UreF is an accessory protein that helps urease acquire its nickel, and the version targeted here came from Bacillales. The site was a largely helical surface edged by loops, and the binder was a nanobody with three binding loops, CDR1 to CDR3. Every structure and outcome described here was computed, so the comparisons reflect predicted interface quality and not measured affinity.

Target sequence: MMSFLQVAQLVDSAFPTGAFSHSFGLETYVQEERIRTIPDFLTWMEGYIQGTVAPIEGAGVYWSAIWVPAYLQQSRQQSEKQEQEKIKSKLLDLSRRMTGTRLARESREGASKIGKRYLHTVQAVYPESLLGDYAAWIKHERGDANAAIVHGWICAFLQLTPHMAVLSFLYQTVNSMLQNLIRMWSLGQTDGQKIMTALFPLLEREAAAITAEPLLPSQMYTANVMQEIAAMRHESLYSRLFMS

Starting nanobody: QVQLVESGGGLVQAGDSLRLSCAASGRLSRASALAWFRQAPGKEREFVAAILNYRSITYYADSVRGRFTISKDNAKNTVNLRMNSLKSEDTAIYYCAAIRVRWDPDDDYIEITFYWGQGTQVTVSS

Backbone model:
């Protein structure tokens, strides 16, 4: 089984995706001195992972990993097109929900850019994955490129479990943000690895929680909105809200 | 009328603890999140803490993290705010809120609706 090598490839910092998630906020929090120490970063990262990345992006990885195997089998067997269209519709709906939960236009555009880059790279490396179908759907229909959906798809194609798909996605997300912190603070790589190791228990717990009770697609925008509300200084909350 | 009823406010000394409670109507118990906000005299209303219906995921403003704890009791339809190590700057009217988030897939529009309680006064004397 080559599953370790395949996961190592997908999450390697040399894999040309940039990052799985366009993380806005970390750089701003550092610039505003809301994150000034390693403990501050760990606290922020735990909140971000638990409140935004795991429930939204992690759920997206999970649902993609769960639905794609049936799509791949039916496509290979050239089964009834109605079954394929149902899975396609669910994936496109998921993609729209994951994009729609992002309040800021810059965040939505950043996430789309990352998703397109990952999709292009994985398509080139694993052409038999049928991610070309997803690329075609985004081009001709109402849907969005999303790195979590691509990751769940490719992990399913590689016969990795949904748990491994979620866990590896969380790892790459955290590692990408940690590398940004290392650059901003000129940390040594060894200190960075100590921080990464300290986060492993969180990543395991969140992957297990998502696998046991994934956020439904219909619930995704709730978690994203609360993270935005919690992150606001004082004024940006008010322009888009209603009271009854 | 949607109903949120806060209780537990009062006058306390710096360093003391206080517990606020908020009872929600049955329909609001299915809100996407329950939250506490506060408003000090002459200042704008600010976020304090929230708890999601999904997995009871919690969020806190930086100024209260580590001191305040939000929780909910689904059987009683209440959300609670345990406030420890109170400071004079915590003096405010505390509002319970229910937050409903709705995404319209046809218009790609996110609607965020707040339902507010009447508030309860917390005063922290030095």
């Amino acid at each position: 089984m080559m599953s370790f090598l395949q996961v190592a490839q997908l999450v390697d910092s040399a894999f040309p995706t940039g990052a799985f998630s366009h993380s806005f906020g970390l750089e701003t929090y550092v610039q505003e001195e809301r994150i000034r120490t390693i403990p501050d970063f760990l606290t922020w990262m735990e909140g971000y992972i638990q409140g935004t990345v795991a429930p939204i992006e992690g759920a997206g990885v999970y649902w993609s990993a769960i639905w794609v195997p049936a799509y791949l089998q039916q496509s290979r067997q050239q089964s009834e097109k109605q079954e394929q269209e149902k899975i396609k519709s669910k994936l496109l709906d998921l993609s729209r929900r994951m994009t729609g939960t992002r309040l800021a236009r810059e965040s939505r555009e950043g996430a789309s850019k990352i998703g397109k880059r990952y999709l292009h790279t994985v398509q080139a490396v694993y052409p038999e994955s049928l991610l070309g179908d997803y690329a075609a759907w985004i081009k001709h229909e109402r849907g969005d490129a999303n790195a979590a959906i691509v990751h769940g798809w490719i992990c399913a194609f590689l016969q990795l479990t949904p748990h491994m798909a979620v866990l590896s996605f969380l790892y790459q997300t955290v590692n990408s943000m940690l590398q940004n912190l290392i650059r901003m603070w000129s940390l040594g790589q060894t200190d960075g690895q100590k921080i990464m190791t300290a986060l492993f228990p969180l990543l395991e717990r969140e992957a297990a929680a998502i696998t046991a009770e994934p956020l439904l697609p219909s619930q995704m925008y709730t978690a994203n909105v609360m993270q935005e509300i919690a992150a606001m200084r004082h004024e940006s909350l008010y322009s888009r809200l209603f009271m009854s | 009328q949607v109903q949120l009823v806060e209780s537990g406010g009062g006058l306390v000394q710096a360093g003391d603890s206080l517990r606020l409670s908020c009872a929600a109507s049955g329909r609001l118990s299915r809100a996407s999140a329950l939250a506490w906000f506060r408003q000090a005299p002459g200042k704008e209303r600010e976020f304090v803490a929230a708890i999601l219906n999904y997995r009871s995921i919690t969020y806190y403003a930086d100024s209260v993290r580590g001191r305040f704890t939000i929780s909910k009791d689904n059987a009683k339809n209440t959300v609670n705010l345990r406030m420890n190590s109170l400071k004079s700057e915590d003096t405010a009217i505390y509002y319970c809120a229910a937050i409903r988030v709705r995404w319209d897939p046809d218009d790609d529009y996110i609607e965020i609706t707040f339902y507010w309680g009447q508030g309860t006064q917390v005063t922290v004397s030095s």

Residues are numbered sequentially along each chain, without an antibody numbering scheme. Each trial mutated the baseline, meaning the best design up to that point.

## Trial 1: Ala50Gly

Ala50Gly, in CDR2, scored level with the baseline and was not kept. Both alanine and glycine only grazed target Met226, so the methyl group apparently contributed little. Nearby contacts were traded, including the loss of a hydrogen bond from binder Tyr59 and the gain of one from binder Trp103.

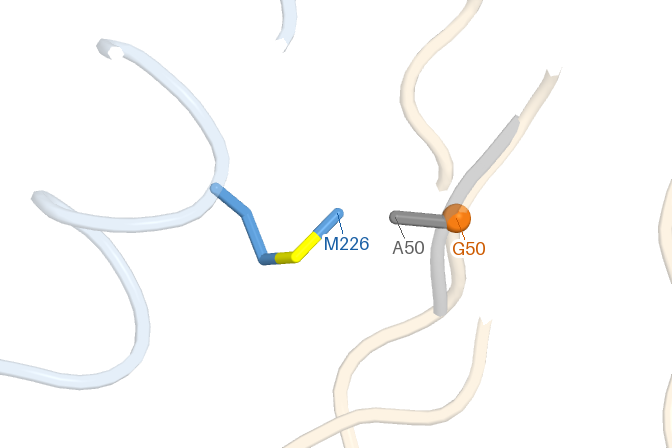
Ala50Gly beside target Met226, with the old side chain in gray, the new one in orange and the target in blue. Only one of the repeated predictions is pictured each time, with dashes for its possible hydrogen bonds; the text counts only contacts that most of the models share.

## Trial 2: Ile57Val/Tyr59Phe

The CDR2 pair Ile57Val/Tyr59Phe left the prediction about even, and the baseline stood. The pose shifted, and position 57 exchanged target Pro55 for Leu215. Tyr59 had hydrogen-bonded to the backbone of target Gly51 and Ala223. Phenylalanine, lacking the hydroxyl, lost both bonds but still lay against target Met226 and Gln227. New contacts from binder Leu52 and Arg55 to target Gln219 may have compensated.

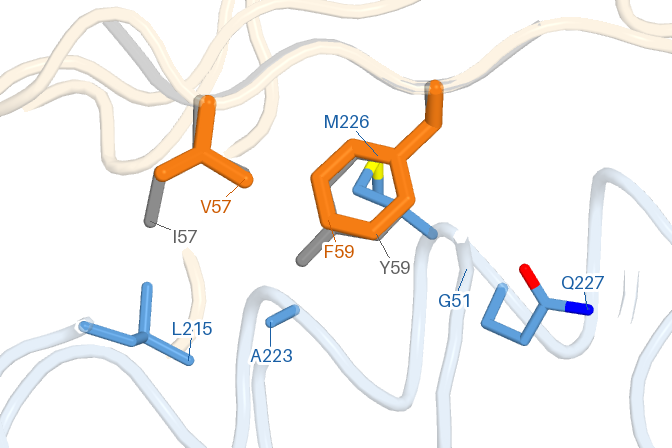
Ile57Val/Tyr59Phe near target Gly51, Leu215, Ala223, Met226 and Gln227, with the old binder laid onto the new pose.

## Trial 3: Ile110Leu/Glu111Asp

With Ile110Leu/Glu111Asp in CDR3, the design came out ahead in the prediction and became the baseline. Ile110 had rested on target Leu103 and Val225, whereas leucine met the ring of Tyr221. Neither acid at position 111 made a lasting contact. Binder Phe37 and Phe114 also gained packing against target Phe242. Better nonpolar fit was a plausible cause, although the two mutations were not separated.

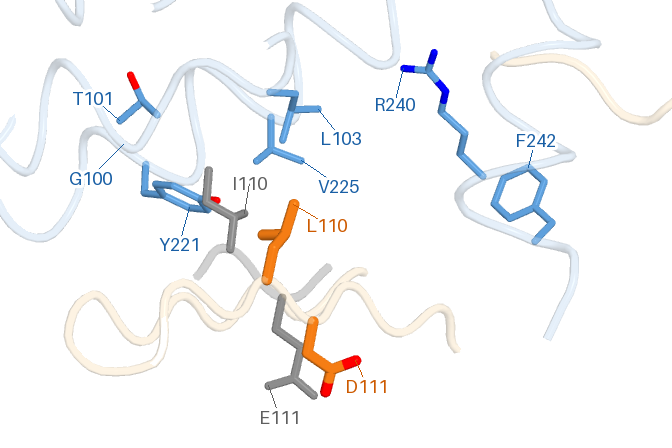
Ile110Leu/Glu111Asp with target Leu103, Tyr221, Val225 and Phe242.

## Trial 4: Val101Ile/Pro105Leu

Val101Ile/Pro105Leu, also in CDR3, scored below the baseline and was dropped. The larger residue at 101 kept target Val225 but exchanged Tyr221 for Thr222. Position 105 went from brushing target Arg142 to brushing Arg97. Farther away, binder Arg45 lost a backbone hydrogen bond to target Tyr238. The extra bulk seemed to rearrange the interface without improving its fit.

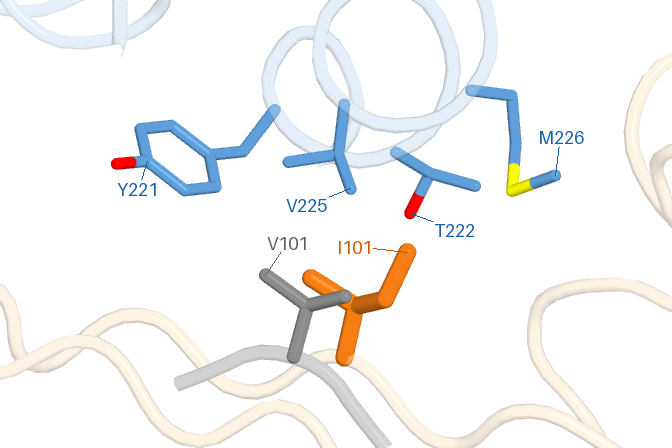
Val101Ile among target Tyr221, Thr222, Val225 and Met226.

## Trial 5: Tyr59Gln/Trp103Val

Tyr59Gln/Trp103Val fell far behind in the prediction, and no reliable pose emerged. In CDR2, Tyr59 had combined its hydrogen bonds with packing on target Gly51, Ala223, Met226 and Gln227. In CDR3, Trp103 had covered target Arg97, Gly100 and Tyr221. Neither replacement offered a broad, flat ring, and either loss could have undermined the complex.

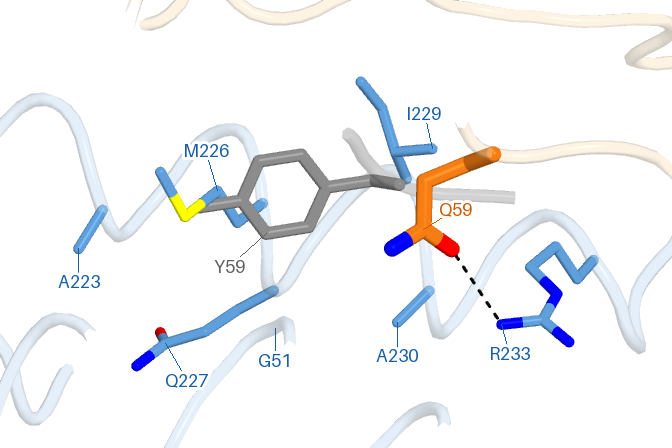
Tyr59Gln with target Gly51, Ala223, Met226 and Gln227.

## Trial 6: Leu52Ile/Trp103Thr

Combining CDR2 and CDR3 changes, Leu52Ile/Trp103Thr scored far below the baseline. Ile52 preserved leucine's contacts with target Thr222 and Ala223 and added Met226. The small Thr103 retained only target Tyr221, giving up Arg97 and Gly100. Losing the tryptophan's surface was the likelier cause, and a new salt bridge from binder Arg55 to target Glu206 did not rescue the design.

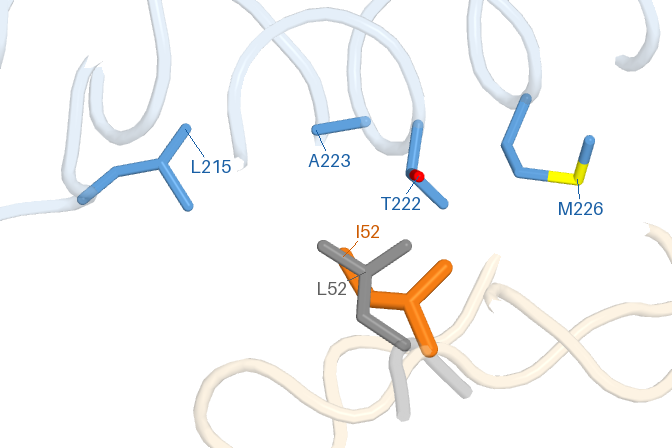
Leu52Ile near target Thr222, Ala223 and Met226.

## Trial 7: Tyr54Phe/Val101Ile

The prediction put Tyr54Phe/Val101Ile ahead, and both mutations were carried forward. In CDR2, Tyr54 had packed only against target Gln219, while phenylalanine also reached Leu215 and Thr222. Removing the hydroxyl may have let the ring settle on this partly nonpolar patch. In CDR3, Ile101 kept target Tyr221 and Val225 and added Thr222 and Met226. Since Val101Ile had also been part of trial 4, its effect could not be judged apart from its partner.

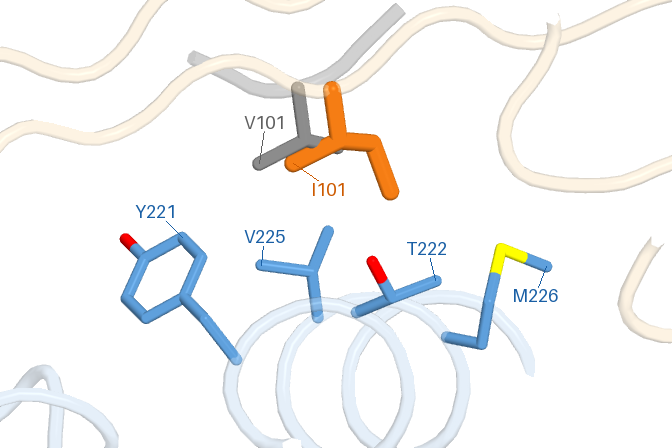
Val101Ile against target Tyr221, Thr222, Val225 and Met226.

## Trial 8: Pro105Leu

On its own, Pro105Leu in CDR3 scored about the same as the baseline and was set aside. Proline had made no steady contact, whereas leucine lay against target Arg96 and Arg97. Arginine's hydrocarbon stem can support such packing, but the benefit may have been offset by giving up proline's restraint on the loop.

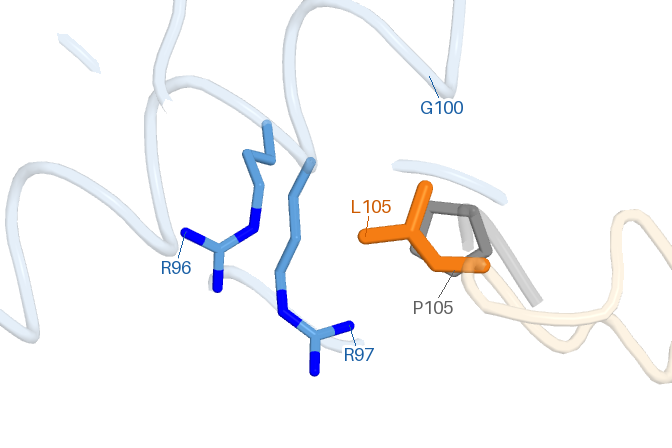
Pro105Leu beside target Arg96, Arg97 and Gly100.

## Trial 9: Ala33Gly/Tyr59Asp

Ala33Gly/Tyr59Asp came out far behind, with no dependable placement on the target. Both Ala33 in CDR1 and Tyr59 in CDR2 had packed against target Met226. Glycine removed one side chain, and aspartate replaced the other with a short, charged group that is costly to bury. Together they probably stripped this methionine of much of its nonpolar cover.

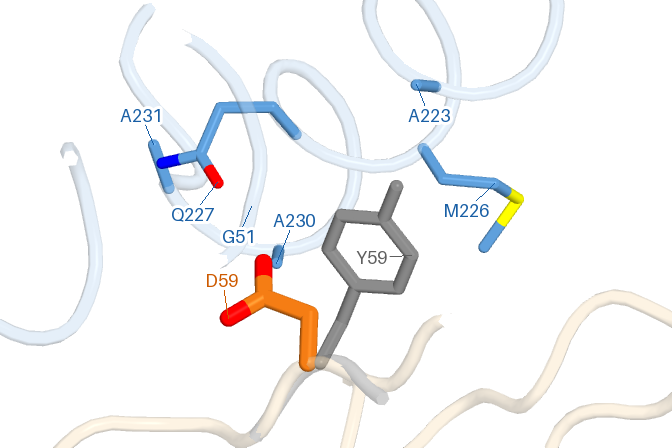
Tyr59Asp near target Gly51, Ala223, Met226 and Gln227, with the variant laid onto the earlier design's pose.

## Trial 10: Arg55Asn/Ile112Lys

The variant Arg55Asn/Ile112Lys scored far below the baseline and could not be placed with confidence. Arg55 in CDR2 had formed a salt bridge with target Glu213, hydrogen-bonded to the backbone of Pro214 and leaned on Leu215. Asparagine had neither its charge nor its reach. In CDR3, lysine put a charge where Ile112 had met the nonpolar target Val225. Either change could have been responsible.

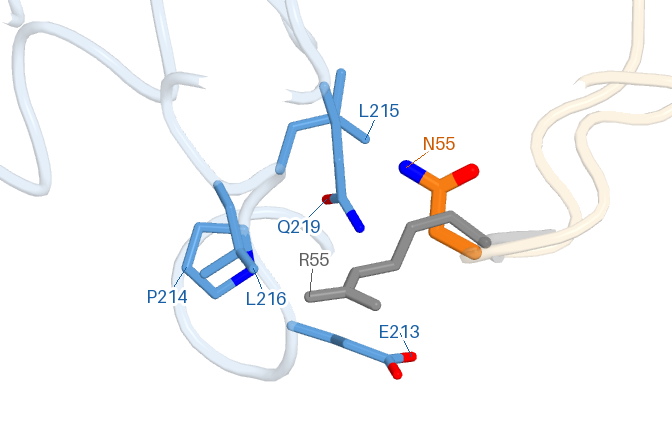
Arg55Asn near target Glu213, Pro214 and Leu215, with the variant laid onto the earlier design's pose.

## Trial 11: Ser32Asn/Pro105Leu

Ser32Asn/Pro105Leu scored above the baseline and replaced it. In CDR1, serine had hardly reached target Thr222, but the longer asparagine packed against it and formed a hydrogen bond. Leu105 again rested on target Arg96 and Arg97, and the backbone of binder Thr58 gained a hydrogen bond to target Gln50. Because Pro105Leu alone had been neutral on this same baseline, the gain pointed to Asn32, acting alone or with the leucine.

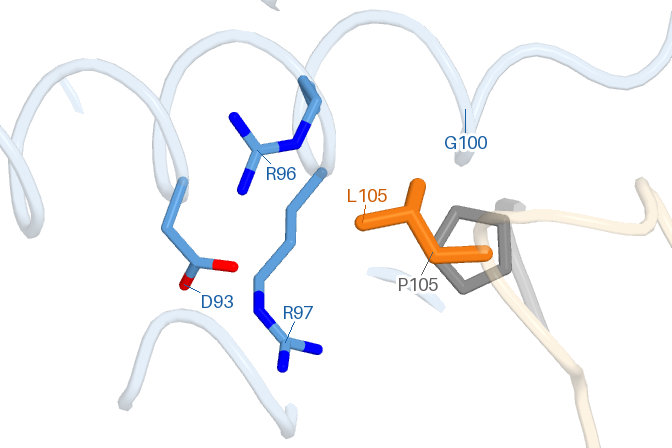
Pro105Leu with target Asp93, Arg96, Arg97 and Gly100.

## Trial 12: Asn32Tyr/Ala33Met

In CDR1, Asn32Tyr/Ala33Met landed far behind in the prediction and yielded no trustworthy pose. Asn32 and Ala33 had fitted against target Thr222 and Met226, respectively. Both replacements were much larger, which suggested crowding against the target helix, compounded by the loss of the asparagine's hydrogen bond.

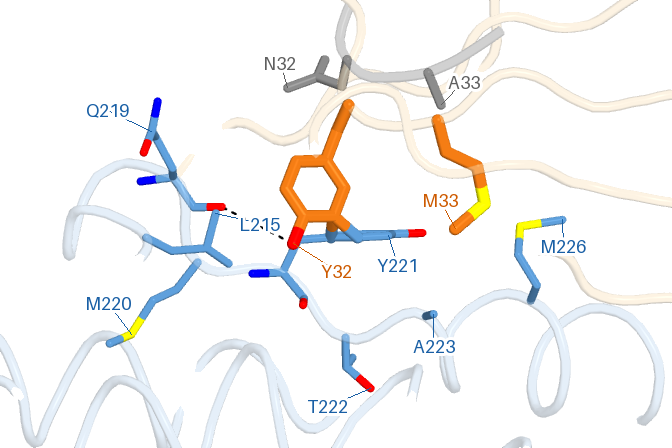
Asn32Tyr/Ala33Met near target Gln219, Thr222, Ala223 and Met226.

## Trial 13: Ala50Ser/Ile112Leu

Ala50Ser/Ile112Leu came out behind the baseline. Ser50 in CDR2, like alanine, only skimmed target Met226. In CDR3, leucine left target Val225, the partner of Ile112, and met Leu241 instead. Isoleucine's branching may have suited this spot better, though a polar hydroxyl beside the methionine could also have carried a cost.

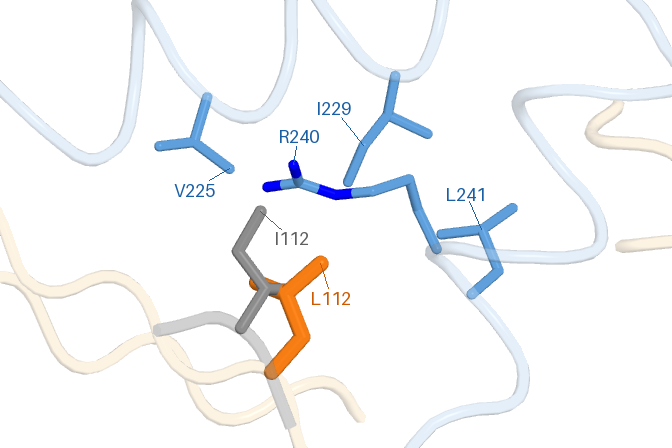
Ile112Leu with target Val225, Ile229 and Leu241.

## Trial 14: Ile57Tyr/Trp103Gly

Ile57Tyr/Trp103Gly scored well below the baseline, a large drop. Tyr57 in CDR2 kept isoleucine's contacts with target Pro55 and Leu215. In CDR3, glycine scarcely touched target Tyr221, on which the tryptophan had rested, and neighboring Leu105 lost target Arg96. The missing ring and a more flexible loop were the likelier explanation, consistent with the other Trp103 replacements.

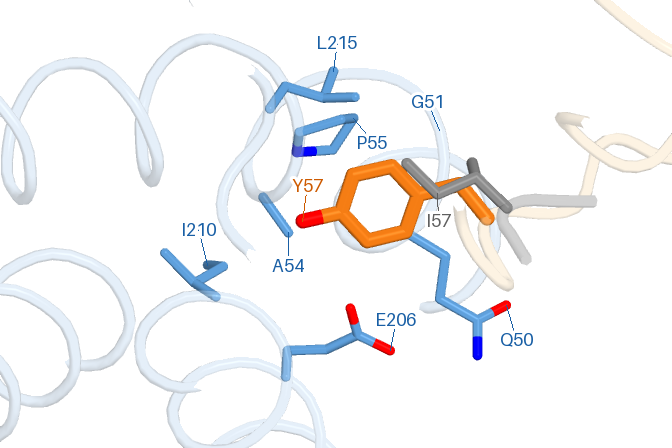
Ile57Tyr near target Gln50, Pro55 and Leu215.

## Trial 15: Tyr59Arg/Leu110Tyr

For Tyr59Arg/Leu110Tyr, the prediction fell far below the baseline and settled on no convincing pose. Arginine brought a flexible, charged chain to the CDR2 position where tyrosine had fitted against target Gly51, Met226 and Gln227. In CDR3, tyrosine added bulk where Leu110 had touched target Leu103. The causes could not be separated, but every variant lacking a ring at 59 had lost its pose.

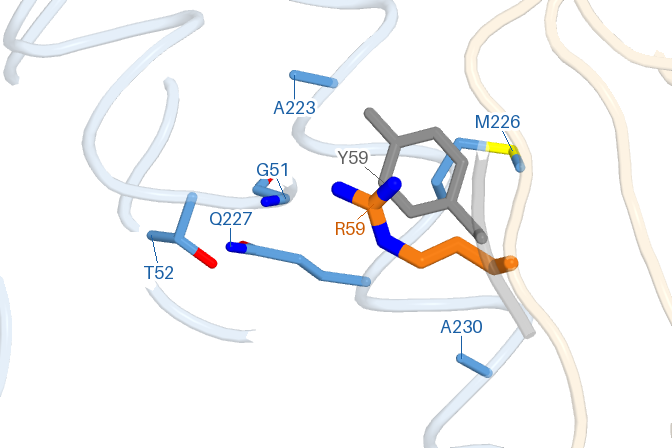
Tyr59Arg among target Gly51, Ala223, Met226 and Gln227.

## Trial 16: Asn53Thr

The single CDR2 mutation Asn53Thr came out ahead and was adopted. Neither residue made steady contact with the target. Adjacent Leu52 gained packing on target Thr222, while binder Thr58 lost its backbone hydrogen bond to target Gln50 and binder Glu44 approached the like-charged target Glu235. These mixed changes did not explain the gain, which may have reflected the shape of the loop.

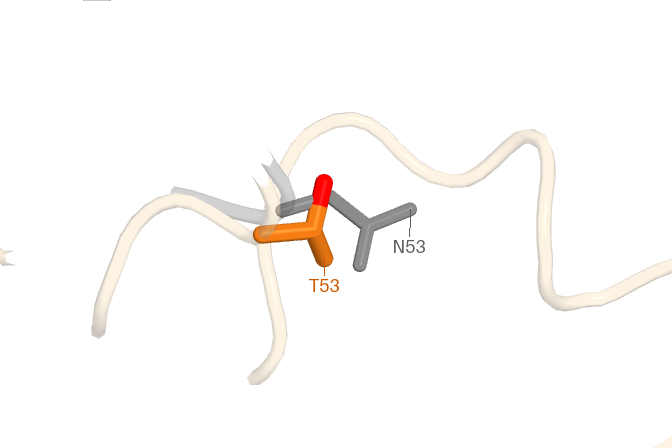
Asn53Thr, with no target residue close enough to be drawn.

## Trial 17: Phe54Leu/Ile99Val

Phe54Leu/Ile99Val scored below the baseline and was discarded. In CDR2, leucine kept only target Gln219, losing the ring's contacts with Leu215 and Thr222. In CDR3, the shorter Val99 barely reached target Met226, against which isoleucine had packed. Both mutations removed nonpolar surface, probably loosening the fit.

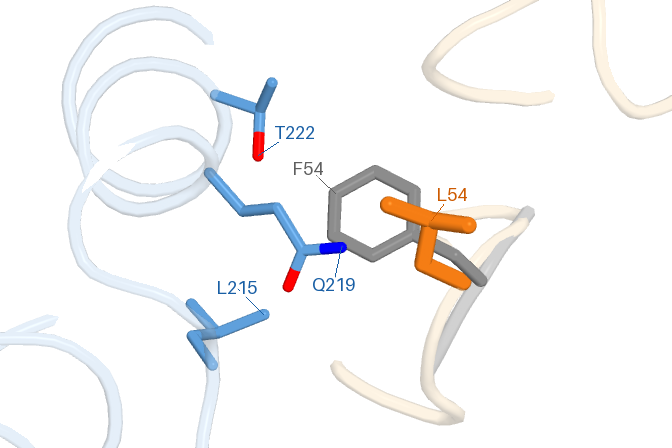
Phe54Leu beside target Leu215, Gln219 and Thr222.

## The final design

The best design came from trial 16 and carried Ser32Asn/Asn53Thr/Tyr54Phe/Val101Ile/Pro105Leu/Ile110Leu/Glu111Asp. It scored far above the starting nanobody, and its interface was predicted with confidence.

Final nanobody: QVQLVESGGGLVQAGDSLRLSCAASGRLSRANALAWFRQAPGKEREFVAAILTFRSITYYADSVRGRFTISKDNAKNTVNLRMNSLKSEDTAIYYCAAIRIRWDLDDDYLDITFYWGQGTQVTVSS

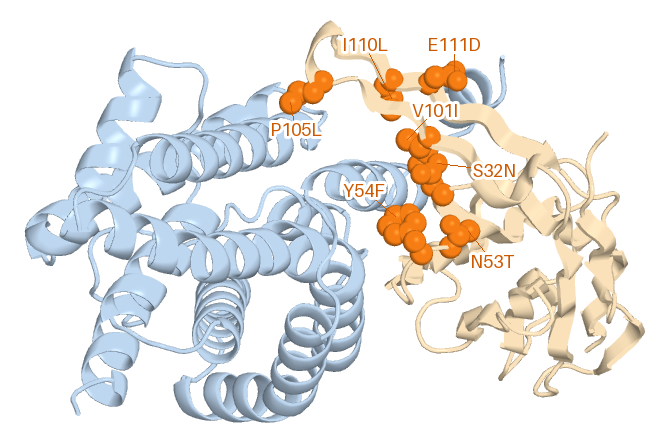
The final complex, with the target in pale blue, the binder in pale orange and the side chains that differ from the start as orange spheres.

## What the target wants

The predictions favored close, mostly nonpolar packing along the target helix bearing Tyr221, Thr222, Val225 and Met226. Binder Ile99, Ile101, Leu110 and Ile112 supplied branched side chains there, while compact Ala33 and Asn32 fitted beside Met226 and Thr222. Aromatic rings were favored at three binder positions: Tyr59 against target Gly51 and Met226, Trp103 against target Gly100 and Tyr221, and Phe54 against target Leu215 and Thr222. The ring at 59 appeared to matter more than its hydroxyl.

Charged binder residues sat toward the edges, with Arg55, Asp62 and Asp106 forming modelled salt bridges to target Glu213, Arg34 and Arg142, respectively. Only Arg55 was mutated among these. Threonine was preferred to asparagine at binder position 53, despite making no steady contact.

The changes to avoid were small residues at binder positions 54, 99 or 103, polar or charged replacements at 59 or 112, loss of the long positive side chain at 55, and bulky residues at 32 and 33. These were tested in pairs, so the evidence was strongest for positions 59 and 103, where several different variants pointed the same way.